# Reading an antibody interface on an Hpt domain

A phenylalanine lies among isoleucines on the helical face of this target, forming a greasy patch bordered by glutamates. The target is an Hpt domain-containing protein from Bacteroidota, and the binder was an antibody Fv.

Target sequence: MKGIPDFSYLNEVSGGDYSIMLEFIQIFKEQLPEFVQQLNEAIENKNYQAVAAIAHKAKSTVSIFGMHEWATLLKQVQLDINQGIIPDNLKQMVVDFEKDGFEIIEEAIKYAEKNK

Starting design: VH: QVQLVQSGAEVKKPGSSVKVSCKASGGIFSLDGISWVRQAPGQGLEWMGWILPIFDYTNYAQKFQGRVIITADESSNTAYMELNSLKSEDTAVYYCAKRRYNRLPSGGYRYYRVLDIWGQGTMVTVSS VL: DIVLTQTPLSLPVSLGDQASISCRSSQSLLDASGNNQLHWYLQKPGQSPKLLIYKASNRFSGVPDRFSGSGSGTDFTLKISRVEAEDLGVYFCSQWVNYDYITFGAGTKLELK

In silico complex, binder last:
Amino acid sequence: MKGIPDFSYLNEVSGGDYSIMLEFIQIFKEQLPEFVQQLNEAIENKNYQAVAAIAHKAKSTVSIFGMHEWATLLKQVQLDINQGIIPDNLKQMVVDFEKDGFEIIEEAIKYAEKNK
Amino acid sequence: QVQLVQSGAEVKKPGSSVKVSCKASGGIFSLDGISWVRQAPGQGLEWMGWILPIFDYTNYAQKFQGRVIITADESSNTAYMELNSLKSEDTAVYYCAKRRYNRLPSGGYRYYRVLDIWGQGTMVTVSS
Amino acid sequence: DIVLTQTPLSLPVSLGDQASISCRSSQSLLDASGNNQLHWYLQKPGQSPKLLIYKASNRFSGVPDRFSGSGSGTDFTLKISRVEAEDLGVYFCSQWVNYDYITFGAGTKLELK
């Protein structure tokens, strides 16, 4: 999922402060590989309650970085699983999530550098 | 007025657990990092760990890794610190403390990486 | 881990004396924005610690002019120009250069001779 980056919320919660933006970016940079690993493991073990729990946590993080389509998708994954519906293509979703997540991290770093 | 109010003193047996609460009033709880700092009688300050609620992000000092669990409940603006497998050496005053994260009149927020708001402390005594 | 070494650990004074407390760090405390993330706290008997100086040299609100902080990188100093009875207690330096980790010095007890 690709679009023009929306860093308005990152800017708001950081107060436009370079050091605080880097703090939030570094947290996401640490969380993204953990989300990916946990999602892949949960999917492999067919532990869909874990998938829903991880999706819920990931939604909060991606919302800070303006990943609105991902926030909507992750919410829908959570809702579907809670209703007993297993979403199609969960493995591909994780691949796309990792790719889009690293792209947004790189764009967020560039954005923060402009506010230095 | 920003305040942190902690739960009351506790007496515990070795091997048990304690869970101390820290209720915040004022400020922006989701953006304020809550640290836990302990002080054994006659000793210095020892940082245990913290939580940044908006990310549900925690980090613990190496000494406490595996024994401490720090959580936050945004609906009640309350942080918790649970310390497991208590020993007599865990007898201490436990503080919660936070940084301030203030909305600026011009928009945005301001904070410093400093613990400027402290709770009153919770004495935990571990004895047989 | 970043280790903070305070000297002296005990500082006996008479009221009206000048006092000087050193804090040395095992690593630079400059953050990515060029700020020294070194802070000073005073803990009076039976009280929670209170912020005194932030970012090496900035007095927190309500802190008297007799307190001053200086230093950069790894070497920091807190000075009290004229010690008053209300200044007695334990002084801690603390660092928060990395966003997710805090350490404290061992403390310096400012006490009457």

All structures and binding effects here were computed with a model, and none was measured. Numbering runs sequentially along each chain, without an antibody numbering scheme.

## Heavy-chain Asn102 to Arg and light-chain Ser33 to Asn

Heavy-chain Asn102, in CDR-H3, had no steady contact with the target, while light-chain Ser33, in CDR-L1, grazed target Tyr18 and Ser19. Computationally, the candidate carrying both mutations bound more favorably than the starting design, and it became the best design so far.

Arg102 found no steady partner either, and Asn33 extended its light contact to target Asp17. A longer polar side chain may suit this polar edge, but either mutation could have supplied the gain.

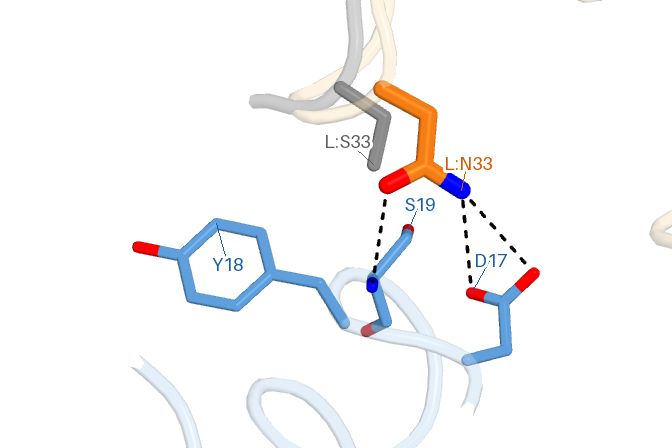
Light-chain Ser33 to Asn beside target Asp17, Tyr18 and Ser19, with the old side chain gray, the new one orange and target residues blue. Here and below, any dashes link polar atoms that lie close in one sampled model; the text counts only contacts that most of the models share.

## Heavy-chain Leu52 to Ile and Tyr111 to Asn

Leu52, in CDR-H2, rested against target Phe24, the phenylalanine of the greasy patch, and Tyr111, in CDR-H3, lay on target Ile20. For this candidate, predicted affinity fell relative to the best design so far, and both mutations were dropped.

Ile52 only brushed target Glu23 and Ile27, and heavy-chain Phe55 lost target Phe65. Asn111 still reached Ile20, but a small amide offers less nonpolar surface than a ring. Both changes plausibly loosened the hydrophobic packing.

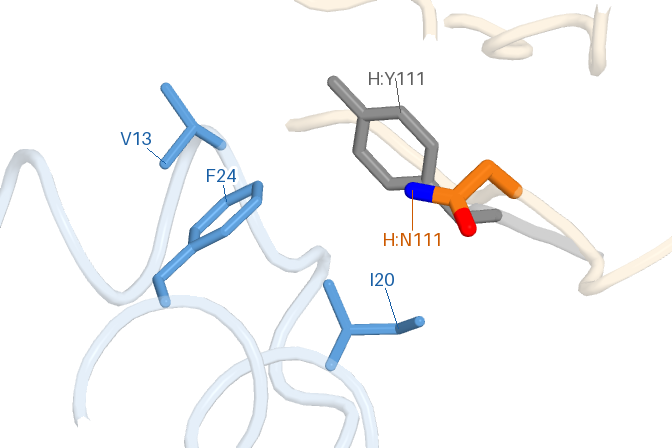
Heavy-chain Tyr111 to Asn near target Val13, Ile20 and Phe24.

## Heavy-chain Leu31 to Lys and Tyr57 to Phe

Leu31, in CDR-H1, leaned on target Val13, and Tyr57, in CDR-H2, on target Ile27. The modelled effect of the pair was reduced engagement compared with the best design so far, so neither was kept.

Lys31 merely skimmed target Tyr9 and Val13. Phe57 held on to Ile27, and light-chain Asn33 settled against target Ser19. Trading a nonpolar contact for a charged side chain may have been the cost, although Phe57 also lacked the hydroxyl that had bonded to target Glu30 in the starting design.

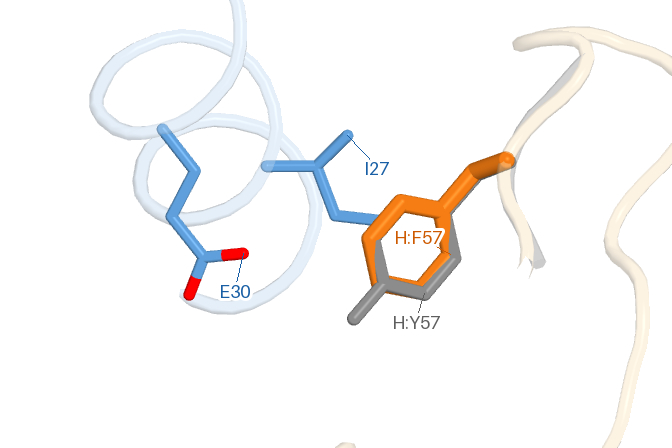
Heavy-chain Tyr57 to Phe beside target Ile27 and Glu30.

## Heavy-chain Phe55 to Tyr and Arg110 to Pro, light-chain Asn33 to Asp

Heavy-chain Phe55 nestled among target Phe24, Ile27, Thr61, Ile64 and Phe65, its backbone hydrogen-bonded to target Gln31. Heavy-chain Arg110 grazed target Gly15 and Asp17, and light-chain Asn33 grazed target Asp17, Tyr18 and Ser19. This combination was predicted to worsen binding greatly, and the best design so far stood.

The candidate could not be placed reliably on the target, so any explanation rests on chemistry alone. Tyr55 could push a hydroxyl into a nonpolar pocket, proline could distort CDR-H3, and Asp33 could repel target Asp17.

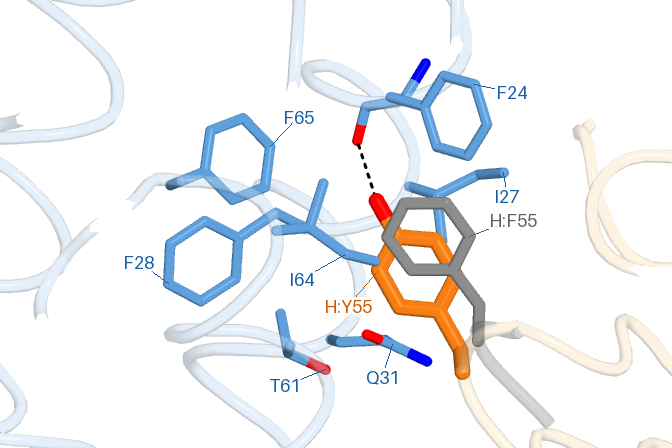
Heavy-chain Phe55 to Tyr among target Phe24, Ile27, Phe28, Gln31, Thr61, Ile64 and Phe65.

## Heavy-chain Gly108 to Ser and light-chain Asn33 to Ser

Heavy-chain Gly108 lay at the fringe of target Glu12, and light-chain Asn33 at the fringe of target Asp17, Tyr18 and Ser19. Predicted binding after these mutations was worse than that of the best design so far, and they were discarded.

Ser33 kept the same faint contacts, Ser108 also brushed target Gly15, and heavy-chain Arg110 gained a hydrogen bond to that glycine's backbone. These contacts did not explain the decline.

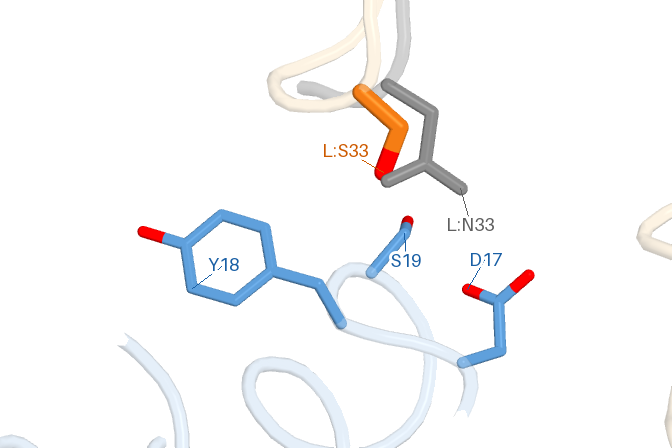
Light-chain Asn33 to Ser beside target Asp17, Tyr18 and Ser19.

## Heavy-chain Tyr57 to Ile, light-chain Asp31 to Glu and Asn33 to Tyr

Heavy-chain Tyr57 covered target Ile27. Light-chain Asp31 just reached target Ser19, and Asn33 lightly met target Asp17, Tyr18 and Ser19. In the model, this candidate bound far less favorably than the best design so far and was set aside.

No dependable binding geometry emerged. Losing the flat ring at heavy-chain position 57 or crowding CDR-L1 with larger side chains could each have contributed.

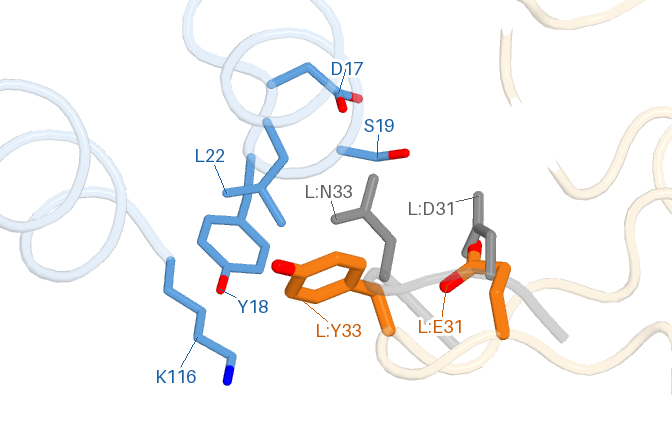
Light-chain Asn33 to Tyr and Asp31 to Glu, laid onto the earlier design's pose near target Asp17, Tyr18, Ser19 and Leu22.

## Heavy-chain Phe55 to Leu and Tyr57 to Met

Phe55 occupied the pocket between target Phe24, Ile27, Thr61, Ile64 and Phe65, and Tyr57 shared Ile27 with it. Expected affinity fell steeply relative to the best design so far, which was retained.

The model could not settle on a placement. Both replacements were hydrophobic, so greasiness alone was apparently insufficient. At least one of the rings probably mattered for its size and shape.

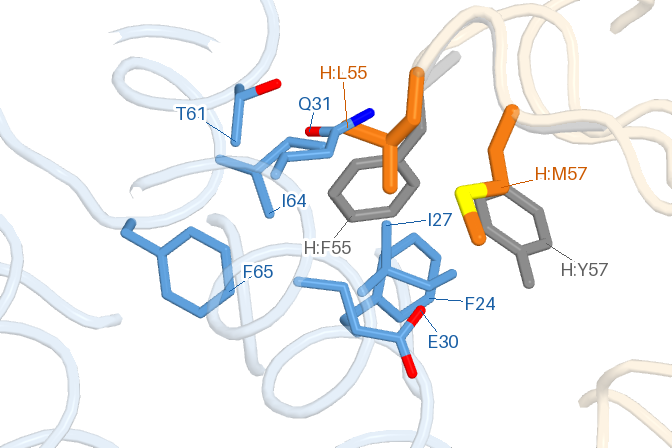
Heavy-chain Phe55 to Leu and Tyr57 to Met near target Phe24, Ile27, Glu30, Ile64 and Phe65.

## Heavy-chain Ile54 to Leu, light-chain Leu30 to Val and Asn35 to Asp

Heavy-chain Ile54 sat against target Tyr9 and Ile64, while neither light-chain residue touched the target steadily. The computed effect was improved engagement over the best design so far, and all three mutations were carried forward.

Leu54 kept Ile64 and exchanged Tyr9 for target Phe24. Light-chain Val30 and Asp35 made no steady contact, but Asn33 closed onto target Ser19, while heavy-chain Leu31 lost target Val13. Leucine branches farther from the backbone than isoleucine, which may have helped it reach Phe24, though its contribution was not isolated.

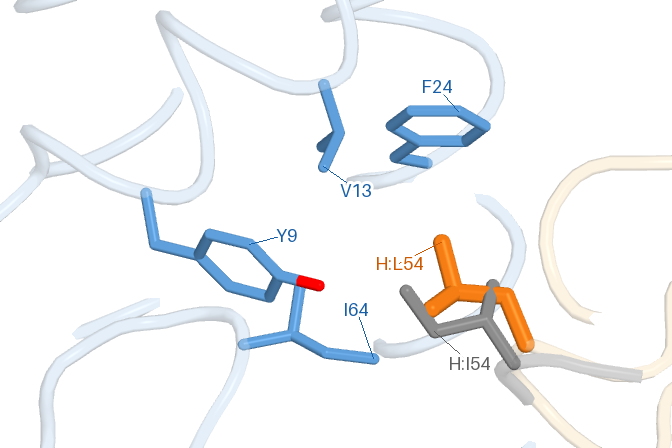
Heavy-chain Ile54 to Leu among target Tyr9, Val13, Phe24 and Ile64.

## Heavy-chain Leu52 to Arg and Gly107 to Tyr, light-chain Tyr99 to Glu

Heavy-chain Leu52 contacted target Phe24, and Gly107 skirted target Glu12. Light-chain Tyr99, in CDR-L3, stretched across target Glu23, Gln26 and Ile27. Together the mutations were predicted to weaken binding sharply against the best design so far, and none was kept.

The modelled complex was too uncertain to read. Arg52 would bring charge to the greasy patch, Tyr107 would add bulk where there had been no side chain, and Glu99 would face an already acidic helix.

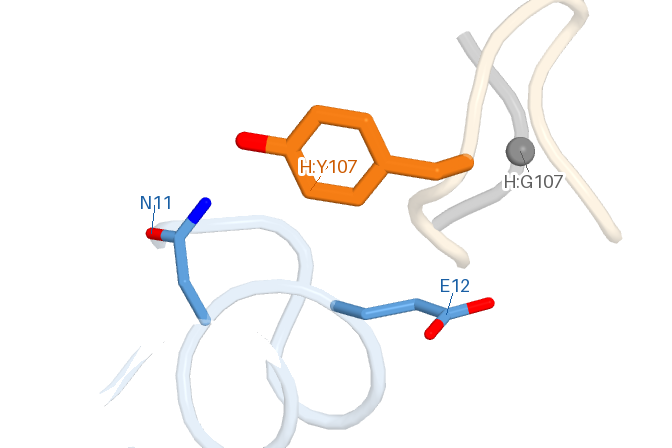
Heavy-chain Gly107 to Tyr, laid onto the earlier design's pose near target Asn11 and Glu12.

## Heavy-chain Pro53 to Leu and light-chain Tyr101 to Thr

Neither heavy-chain Pro53, in CDR-H2, nor light-chain Tyr101, in CDR-L3, made steady contact with the target. Modelled binding after these mutations was better than that of the best design so far, and this candidate took its place.

The new side chains also lacked steady contacts, but light-chain Ala32 came to rest on target Ser19. The benefit was presumably indirect, perhaps because removing proline let CDR-H2 adjust or because the smaller threonine let neighboring loops settle.

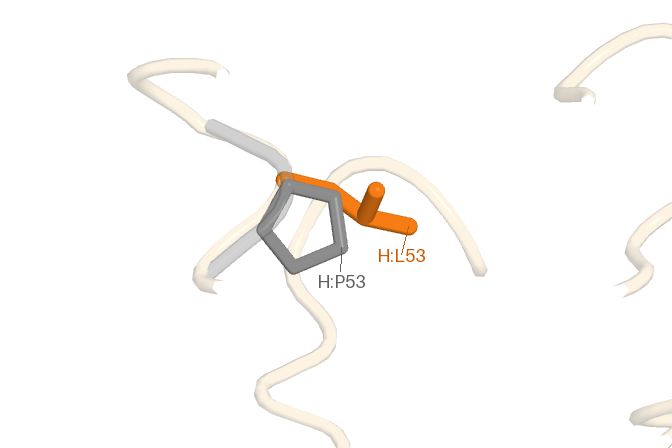
Heavy-chain Pro53 to Leu, with no target residue close enough to be drawn.

## Heavy-chain Leu52 to Phe and Tyr57 to Phe

Leu52 touched target Phe24, and Tyr57 lay on target Ile27 while hydrogen-bonding to target Glu30. Computationally, this candidate bound comparably to the best design so far and did not replace it.

Phe52 reached both Phe24 and Ile27, while Phe57 kept Ile27 without the hydrogen bond. Extra packing may have offset the lost bond, or both changes may have mattered little.

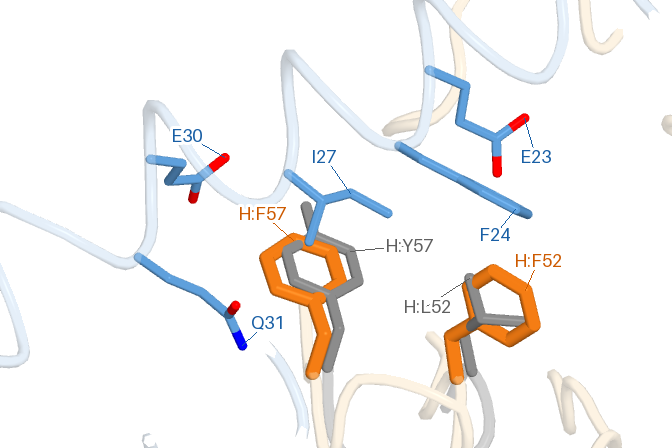
Heavy-chain Tyr57 to Phe and Leu52 to Phe near target Glu23, Phe24, Ile27, Glu30 and Gln31.

## Heavy-chain Phe55 to Ile and Gly107 to Leu

Phe55 filled its hydrophobic pocket and made the backbone bond to target Gln31, while Gly107 lay just within reach of target Glu12. Predicted affinity dropped far below that of the best design so far, and the pair was rejected.

Ile55 retained target Phe24, Ile27 and Ile64 but lost Thr61, Phe65 and the Gln31 bond. Leu107 only brushed target Asn11, Glu12 and Gly15. Heavy-chain Tyr111 came off Phe24, and light-chain Ala32 off target Ser19. An underfilled pocket was a likely cause, though Leu107 may also have disturbed CDR-H3.

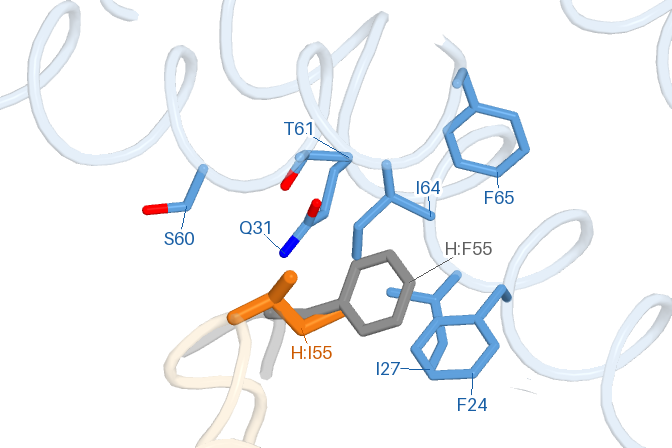
Heavy-chain Phe55 to Ile among target Phe24, Ile27, Gln31, Thr61, Ile64 and Phe65.

## Heavy-chain Leu53 to Pro and Leu54 to Ile, light-chain Thr101 to Tyr

These mutations restored starting residues. Heavy-chain Leu54 by now bridged target Val13, Phe24 and Ile64, whereas Leu53 and light-chain Thr101 had no steady partners. The modelled effect was greatly reduced engagement, so the best design so far was unchanged.

Ile54 held only Ile64, and Pro53 and Tyr101 again made no steady contact. Heavy-chain Leu52 lost Phe24, and light-chain Ala32 lost target Ser19. This supported the value of the three earlier mutations as a group, probably in part for enclosing Phe24.

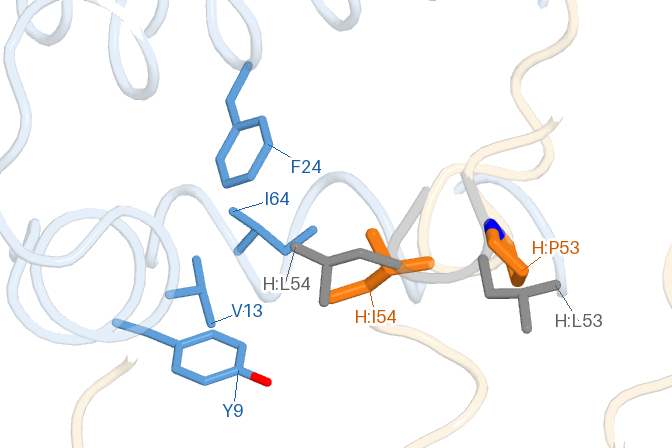
Heavy-chain Leu54 to Ile and Leu53 to Pro near target Tyr9, Val13, Phe24 and Ile64.

## Heavy-chain Leu104 to Arg and Arg110 to Gly

In CDR-H3, Leu104 lay over target Gly15, and Arg110 skimmed target Gly15 and Asp17. This pair was expected to bind worse than the best design so far and was not adopted.

Arg104 hydrogen-bonded to the backbone of Gly15, Gly110 made no steady contact, and heavy-chain Phe55 gained packing against target Gln31. An exposed hydrogen bond competes with water and may not have repaid the lost leucine contact. Glycine may also have made the loop floppier.

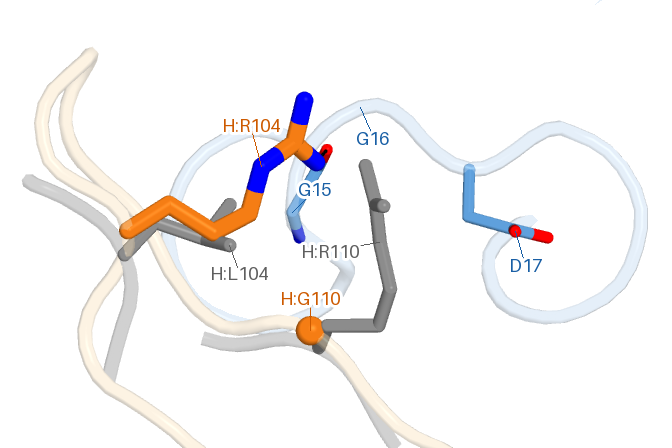
Heavy-chain Leu104 to Arg and Arg110 to Gly beside target Gly15, Gly16 and Asp17.

## Heavy-chain Phe55 to Trp and Arg110 to Asn

Phe55 sat among target Phe24, Ile27, Thr61, Ile64 and Phe65, and Arg110 hovered by target Gly15 and Asp17. Computed binding after these mutations was far worse than that of the best design so far, and neither was kept.

Trp55 preserved the pocket contacts and the backbone bond to target Gln31, while Asn110 grazed target Ser14 and Asp17. However, heavy-chain Leu52, Leu54 and Tyr111 all lost Phe24. The larger ring may have wedged its neighbors away, although Asn110 could share responsibility.

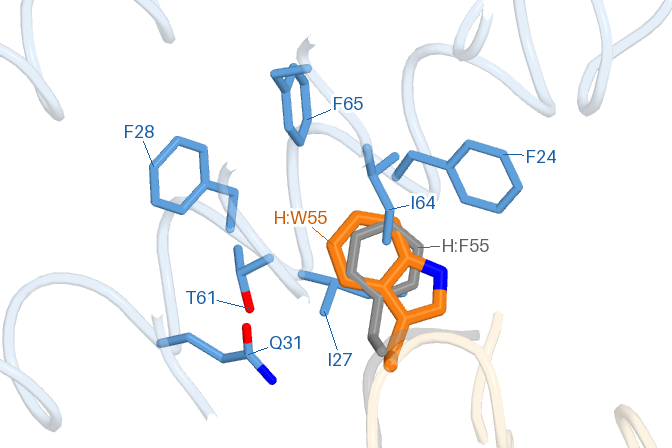
Heavy-chain Phe55 to Trp among target Phe24, Ile27, Phe28, Gln31, Thr61, Ile64 and Phe65.

## The resulting design

The overall best was the candidate that introduced heavy-chain Leu53 and light-chain Thr101. It also carried heavy-chain Leu54 and Arg102 and light-chain Val30, Asn33 and Asp35. Its interface was modelled with confidence, and it was predicted to bind far better than the starting design.

Final design: VH: QVQLVQSGAEVKKPGSSVKVSCKASGGIFSLDGISWVRQAPGQGLEWMGWILLLFDYTNYAQKFQGRVIITADESSNTAYMELNSLKSEDTAVYYCAKRRYRRLPSGGYRYYRVLDIWGQGTMVTVSS VL: DIVLTQTPLSLPVSLGDQASISCRSSQSLVDANGDNQLHWYLQKPGQSPKLLIYKASNRFSGVPDRFSGSGSGTDFTLKISRVEAEDLGVYFCSQWVNYDTITFGAGTKLELK

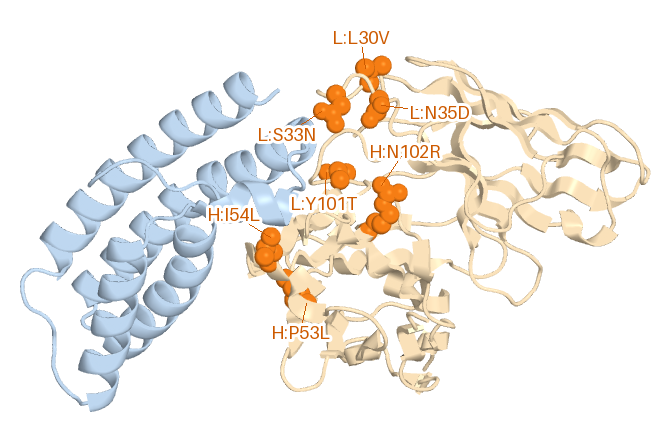
The whole final complex, with the target pale blue, the binder pale orange and side chains that differ from the start as orange spheres.

## What this target wants from a binder

The predictions favored close nonpolar packing around target Phe24, supplied by heavy-chain Leu52, Leu54, Phe55 and Tyr111. Every candidate that replaced Phe55, whether with a smaller, larger or more polar residue, fared far worse in the model, though each carried other mutations too. Rings suited target Ile27, where heavy-chain Tyr57 and light-chain Tyr99 also hydrogen-bonded to target Glu30. Phenylalanines at heavy-chain positions 52 and 57 were tolerated together.

Around that core, the favored design paired heavy-chain Arg99 and Arg113 with target Glu23 in salt bridges. Heavy-chain Leu104 and the backbone of Tyr109 held the stretch from target Glu12 to Gly15. Light-chain Ala32 lay against target Tyr18 and Ser19, and Asn33 hydrogen-bonded to target Asp17 and the backbone of Ser19.

With the caution that mutations always came in groups, the predictions argued against charge in the greasy patch, new acidic side chains facing the target's own, bulk at heavy-chain Gly107 and replacement of heavy-chain Arg110. Above all, they favored keeping Phe24 enclosed by side chains that fit together.